# Nanobody variants against a Corynebacterium CAP domain-containing protein

Target, a CAP domain-containing protein from Corynebacterium: MQSIINHINKYRKAHGLRPVRANAALNGLAQDRANQLVRADKLSHRPQHWNHYPANIPAGGENILQAWSDYSDALLVKLWYESPGHRKIMLDPRVKCIGVGVAINSEGKLYAVQNYGR

Starting nanobody (VHH): QVQLQESGGGLVQAGGSLRVSCAASGRLDHRYVAAWFRQAPGKEREFLAAMRYTGGTKYGDSVRGRFTISRDYAKNSVDLQLDGLRPEDTAVYYCAAGGYGVNPGDESEYGYWGQGTQVTVSS

The two are predicted to dock like this:
């Protein structure tokens, strides 16, 4: 989890942005969604994900991705960065914290979730 | 965008081997998974093998141990070596490509397809 956050912060630093910090509640939220996605075997955003945030953390967006367990954390973050919609959320100057979750099925299919907070 | 063209099909005796190749017009880079399927007359299209950019492979249950997927970087192709061929392997063999997160056995997740190459195995 921290390895993914470190790679995100490398991109943020390269764009002159402050790093996002890990948040335990958001890590729990992101991991719960990743577990749901791997069971569904289907890529979809958490419905009204902002409603699941801690009351003191305004929602800053959700990024999701499906890939494979032999993809490195660096490659996962690169794939998000190369996607304009995901990049916009990753590089939002207003976000301050992040939760990350990853789940892998028995076939090696990986689902990864980022939940940002302001 | 990639365009895919299969080659290497033909007639072969039972127990024989054949190599089918999938040439791509663009690079099958980190954004893509390449796969092989086949379809025999009157049957559903069947997943055979897939190869991820990272080199990871997945095989269909019916062909595990007999077929091998590989990349030929000199030809910019993804190949399928067909060994121990049986008459029931007679089919049109299709190359496909999809996004890096596709489920290998789900043909509906592949957006790029070749026209197919016929493999006929005589008894």
């Amino acid at each position: 989890m921290q390895s993914i956050i470190n790679h995100i912060n490398k991109y943020r630093k390269a764009h002159g942005l402050r790093p996002v910090r890990a948040n335990a509640a958001l890590n729990g939220l992101a991991q719960d969604r990743a577990n749901q996605l791997v069971r569904a075997d289907k890529l979809s955003h958490r419905p009204q994900h902002w409603n699941h945030y801690p009351a003191n953390i305004p929602a800053g967006g959700e990024n999701i991705l499906q890939a494979w367990s032999d993809y490195s954390d660096a490659l996962l973050v690169k794939l998000w960065y190369e996607s304009p919609g995901h990049r916009k959320i990753m590089l939002d100057p207003r976000v301050k914290c992040i939760g990350v979750g990853v789940a892998i099925n028995s076939e090696g299919k990986l689902y990864a979730v980022q939940n940002y907070g302001r | 965008q990639v365009q895919l063209q299969e080659s290497g099909g033909g007639l072969v005796q039972a127990g024989g081997s054949l190599r089918v190749s999938c040439a791509a017009s663009g690079r099958l880079d980190h954004r893509y998974v390449a796969a092989w399927f086949r379809q025999a007359p009157g049957k559903e299209r069947e997943f055979l093998a897939a190869m991820r950019y990272t080199g990871g492979t997945k095989y269909g249950d019916s062909v595990r141990g007999r077929f091998t997927i590989s990349r030929d970087y000199a030809k910019n192709s993804v190949d399928l070596q067909l060994d121990g061929l049986r008459p029931e392997d007679t089919a049109v063999y299709y190359c496909a490509a999809g996004g890096y997160g596709v489920n290998p056995g789900d043909e509906s997740e592949y957006g790029y397809w070749g026209q197919g190459t016929q493999v006929t195995v005589s008894s």

The target site comprised helix residues L75, K78, L79 and E82, strand residues L65 to W68 and K109, and loop residues D70 and Y71. Numbering is sequential along each chain, without an antibody scheme. All structures and binding changes were computed, not measured.

## 1. H30F, G56M and G101Y

Together, H30F, G56M and G101Y seemed to help predicted binding. The starting nanobody had no reliable pose, whereas this variant did. In CDR1, F30 lay against target L75, K78, L79 and E82, where leucines and the aliphatic stems of charged residues can accommodate a ring. M56 in CDR2 met target D70, and Y101 in CDR3 met target Q66. Individual contributions were unresolved, and all three were carried forward.

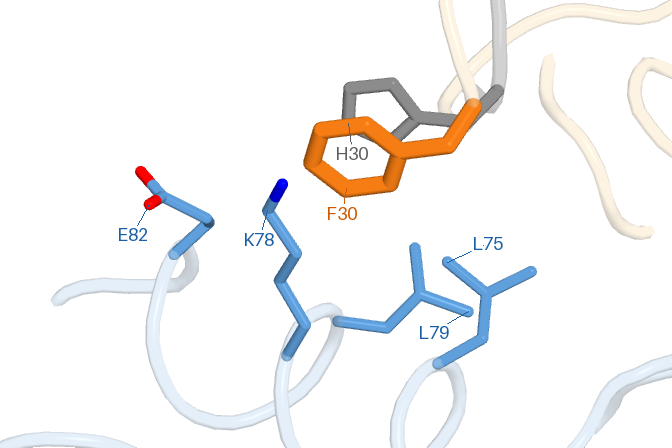
H30F beside target L75, K78, L79 and E82, with the old side chain gray, the new one orange and target residues blue. Dashes in these pictures mark polar contacts in a single prediction; a bond that most other predictions lack is treated as absent in the text.

## 2. Y100W

The complex bearing Y100W was predicted to be tighter than with the running best. Like tyrosine, this CDR3 tryptophan contacted target L65, A67, Y71 and L79 and made a backbone hydrogen bond to W68. It added a hydrogen bond to the target backbone at Q66 and a backbone bond to Y71. The larger indole, with its NH donor, probably suited this mostly hydrophobic patch better. W100 was kept.

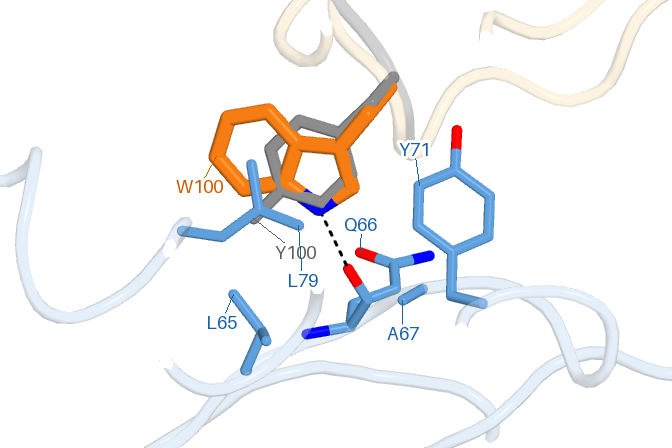
Y100W with target L65, Q66, A67, Y71 and L79.

## 3. Y101G and N103T

Y101G with N103T was flagged for a large predicted affinity loss. In CDR3, Y101 had rested on target Q66 and bonded through its backbone to W68, which binder N103 only grazed. No credible pose remained. Losing the ring was a plausible but unisolated cause, and the pair was discarded.

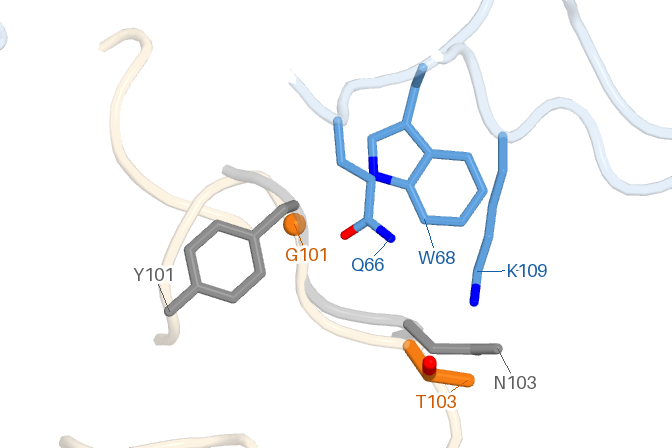
Y101G and N103T near target Q66, W68 and K109.

## 4. A34V

Predicted affinity after A34V stood above that of the running best. Neither residue at this CDR1 position touched the target consistently. Binder F30 gained a backbone hydrogen bond to target Y71, while R52 lost contact with Y71, P104 lost its packing on W68, and W100 lost its backbone bond to W68. These shifts did not explain the gain, though valine may have supported the loops from within. V34 was retained.

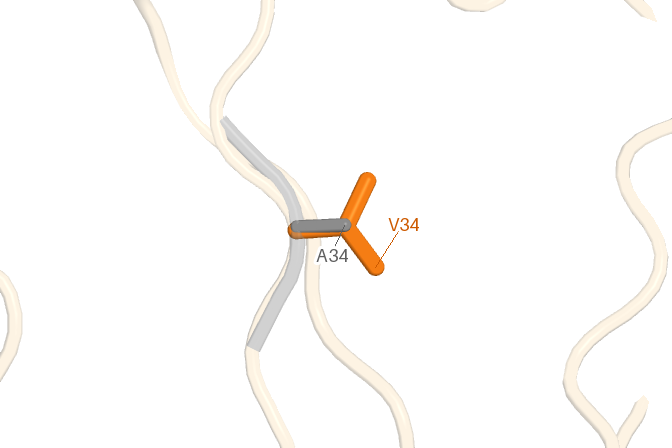
A34V, with no target residue close enough to draw.

## 5. G99R and N103P

With G99R and N103P, the binder appeared in the model to bind more tightly. CDR3 position 99 made no persistent target contact before or after, and P103 leaned on target W68 as N103 had. Binder W100 recovered its backbone bond to W68. Removing a glycine and adding a proline may have stiffened the loop, although neither was tested alone. Both entered the running best.

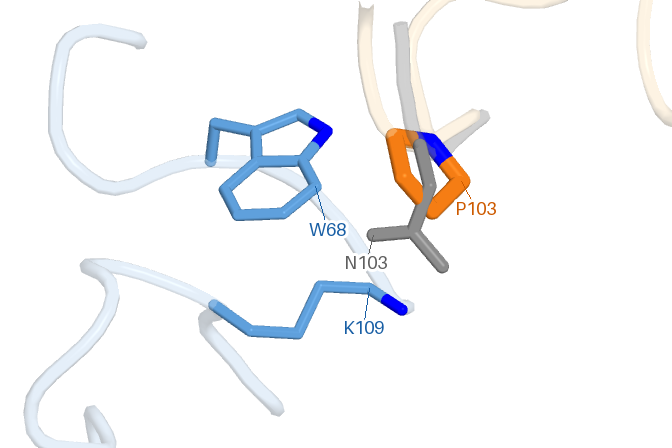
N103P near target W68 and K109.

## 6. Y101N

Y101N seemed to hurt predicted binding. Asparagine kept the backbone bond to target W68 but exchanged packing on Q66 for a hydrogen bond. Binder W100 lost its backbone bond to W68, and P103 lost its packing there. A small polar group apparently could not substitute for the ring, so Y101 stayed.

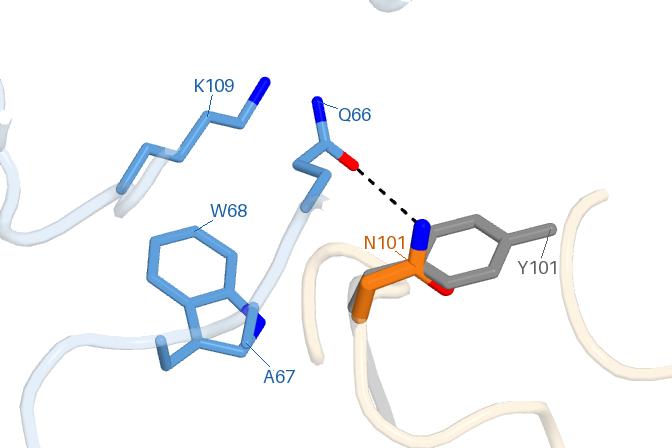
Y101N with target Q66, A67, W68 and K109.

## 7. Y101K

The complex bearing Y101K was predicted to be far looser than with the running best. Tyrosine's contacts with target Q66 and W68 gave way to an unresolved pose. Lysine lacks a flat packing face, and its charge may have been unwelcome near target K109. It was rejected.

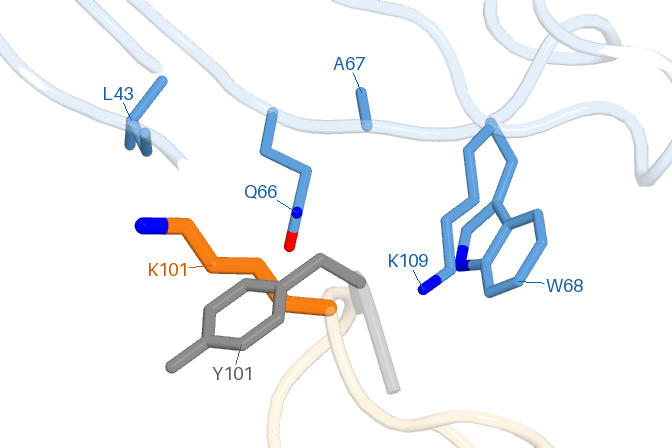
Y101K with target L43, Q66, A67, W68 and K109.

## 8. R52G

R52G was flagged for a large predicted affinity loss. The CDR2 arginine had lain against target W68 and formed a salt bridge with D70; glycine merely brushed W68. Binder M56 picked up contact with W68, but the W100 backbone bond and P103 packing there disappeared. Arginine's combination of reach and charge was probably important, and it stayed.

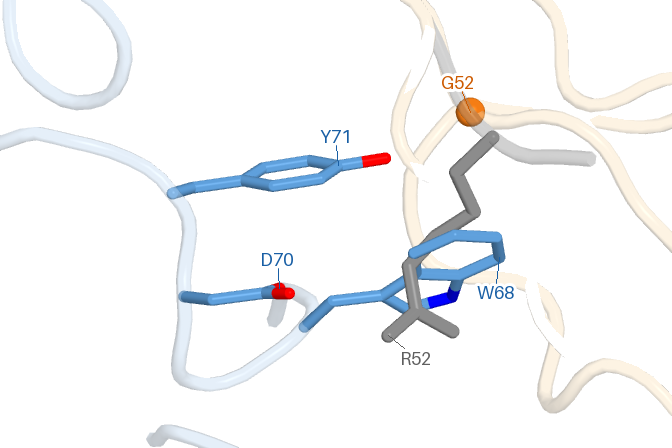
R52G with target W68, D70 and Y71.

## 9. R31K and T54E

Predicted affinity after R31K and T54E stood far below that of the running best, with no dependable pose. R31 in CDR1 had scarcely reached target L79, while T54 in CDR2 had hydrogen-bonded to D70 and nestled against D70 and Y71. Repulsion between glutamate and D70 was a reasonable but unproven explanation. Neither replacement was kept.

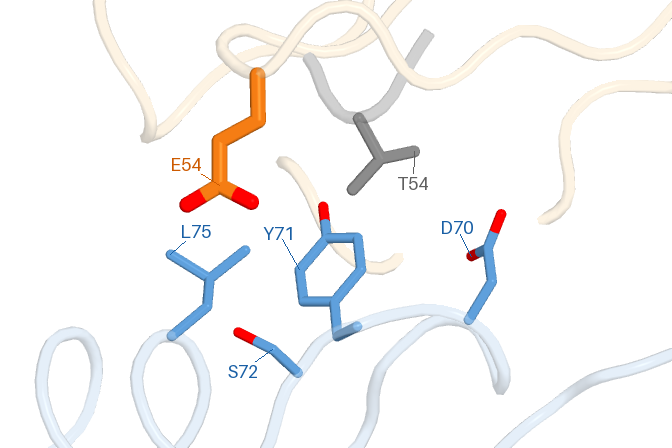
T54E with target D70, Y71, S72 and L75.

## 10. Y101F

With Y101F, the binder appeared in the model to bind about as tightly as the running best. Phenylalanine preserved the packing on target Q66 and the backbone bond to W68, although binder P103 lost contact with W68. This suggested that the ring mattered more than the hydroxyl. The running best kept Y101.

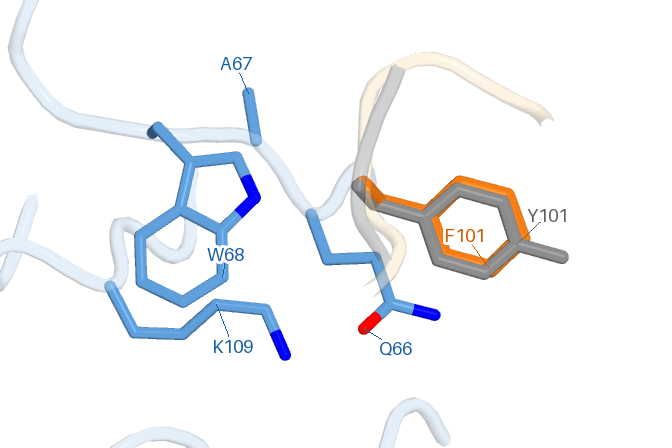
Y101F with target Q66, A67, W68 and K109.

## 11. R52M, Y53L and P104M

R52M, Y53L and P104M together seemed to hurt predicted binding severely. Previously, R52 had engaged target W68 and D70, Y53 in CDR2 had packed against L75, and P104 in CDR3 had skimmed W68. The variant could not be placed reliably and was dropped. Methionine could not form the salt bridge, but the other replacements may also have contributed.

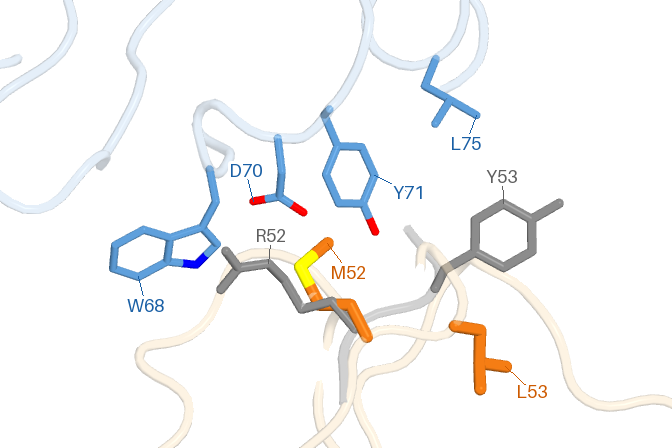
R52M and Y53L laid onto the earlier design's pose, with target W68, D70, Y71 and L75.

## 12. R52I

The complex bearing R52I was predicted to be much looser than with the running best. Isoleucine offered hydrophobic bulk for target W68 but no charge for D70, and no convincing pose emerged. Nonpolar packing alone thus seemed insufficient, and R52 remained.

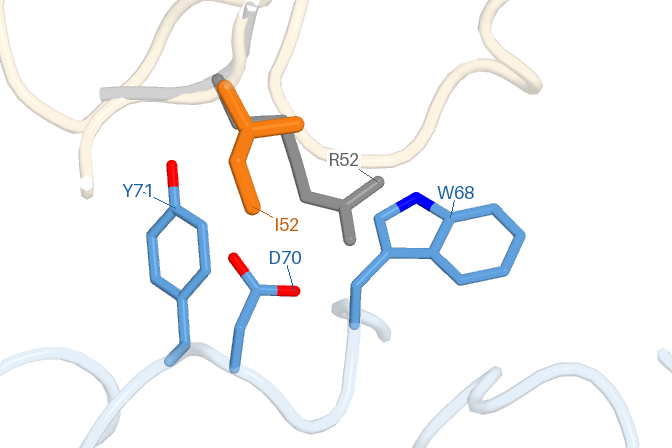
R52I laid onto the earlier design's pose, with target W68, D70 and Y71.

## 13. R31Y and Y101D

R31Y with Y101D was flagged for a large predicted affinity loss. The pair replaced a marginal contact with target L79 and the ring resting on Q66, leaving no trustworthy pose. Losing the ring fitted the earlier results at position 101, although R31Y could not be excluded as a cause. Both were discarded.

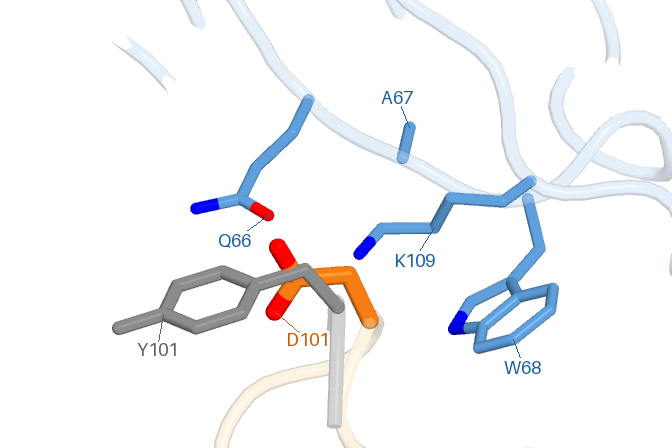
Y101D laid onto the earlier design's pose, with target Q66, A67, W68 and K109.

## 14. W100F

Predicted affinity after W100F stood below that of the running best. Phenylalanine retained the contacts with target L65, A67, Y71 and L79 and the backbone bond to W68, but lost the hydrogen bond to the Q66 backbone. Binder P103 also lost contact with W68. Tyrosine had lacked the same Q66 bond, suggesting a role for the indole NH. W100 stayed.

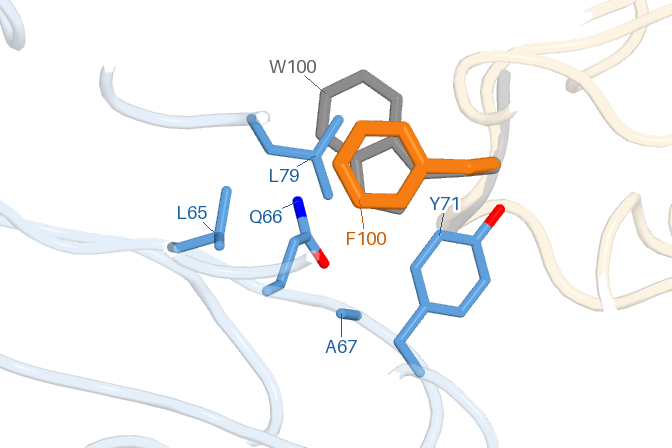
W100F with target L65, Q66, A67, Y71 and L79.

## 15. R52H and Y101F

With R52H and Y101F, the binder appeared in the model to bind far less tightly. No reliable pose preserved the former contacts with target Q66, W68 and D70. Because Y101F alone was roughly neutral, R52H was the likely cause: histidine is shorter than arginine and mostly uncharged, making it a poor partner for D70. The pair was rejected.

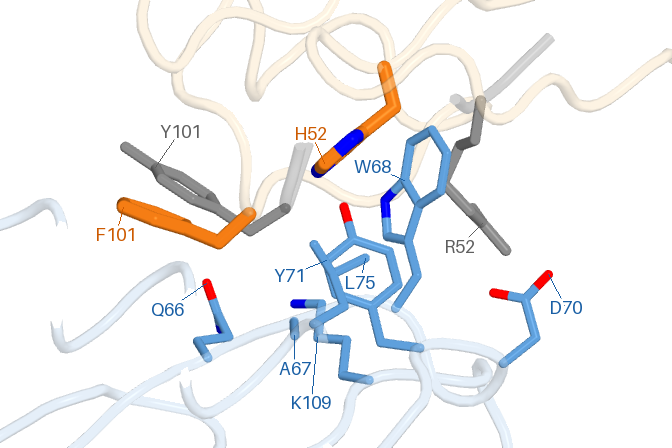
Y101F and R52H with target Q66, A67, W68, D70, Y71, L75 and K109.

## Best design and target preferences

The best design was variant 5, carrying H30F, A34V, G56M, G99R, Y100W, G101Y and N103P. Its modelled interface was confident, and its predicted binding far exceeded that of the start.

Final sequence: QVQLQESGGGLVQAGGSLRVSCAASGRLDFRYVVAWFRQAPGKEREFLAAMRYTGMTKYGDSVRGRFTISRDYAKNSVDLQLDGLRPEDTAVYYCAAGRWYVPPGDESEYGYWGQGTQVTVSS

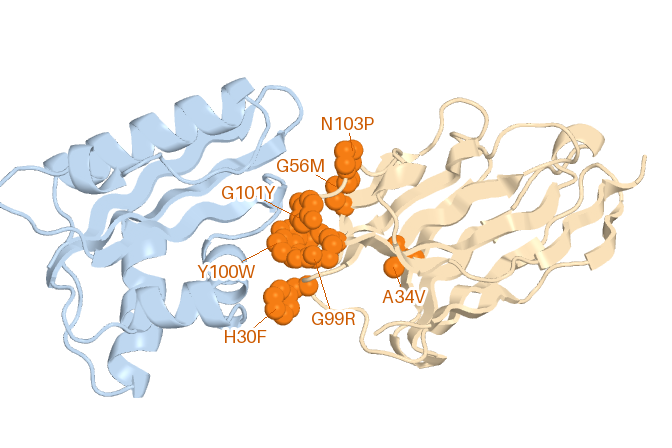
The final complex, with the target pale blue, the binder pale orange and side chains that differ from the start as orange spheres.

The predictions favored tryptophan at binder position 100, covering target L65, A67, Y71 and L79 while bonding to the Q66 backbone. They also favored tyrosine or phenylalanine at 101 against target Q66, and arginine at 52 spanning target W68 and D70. Backbone bonds from binder residues 100 to 102 held CDR3 against target W68, with P103 alongside.

Binder F30 and Y53 supplied rings against the target helix, and T54 and M56 met target D70, though none was varied alone. V34 helped without steady target contact. The predictions argued against smaller rings at 100, nonaromatic residues at 101, any tested substitute for R52 and, less certainly, an acidic side chain at 54.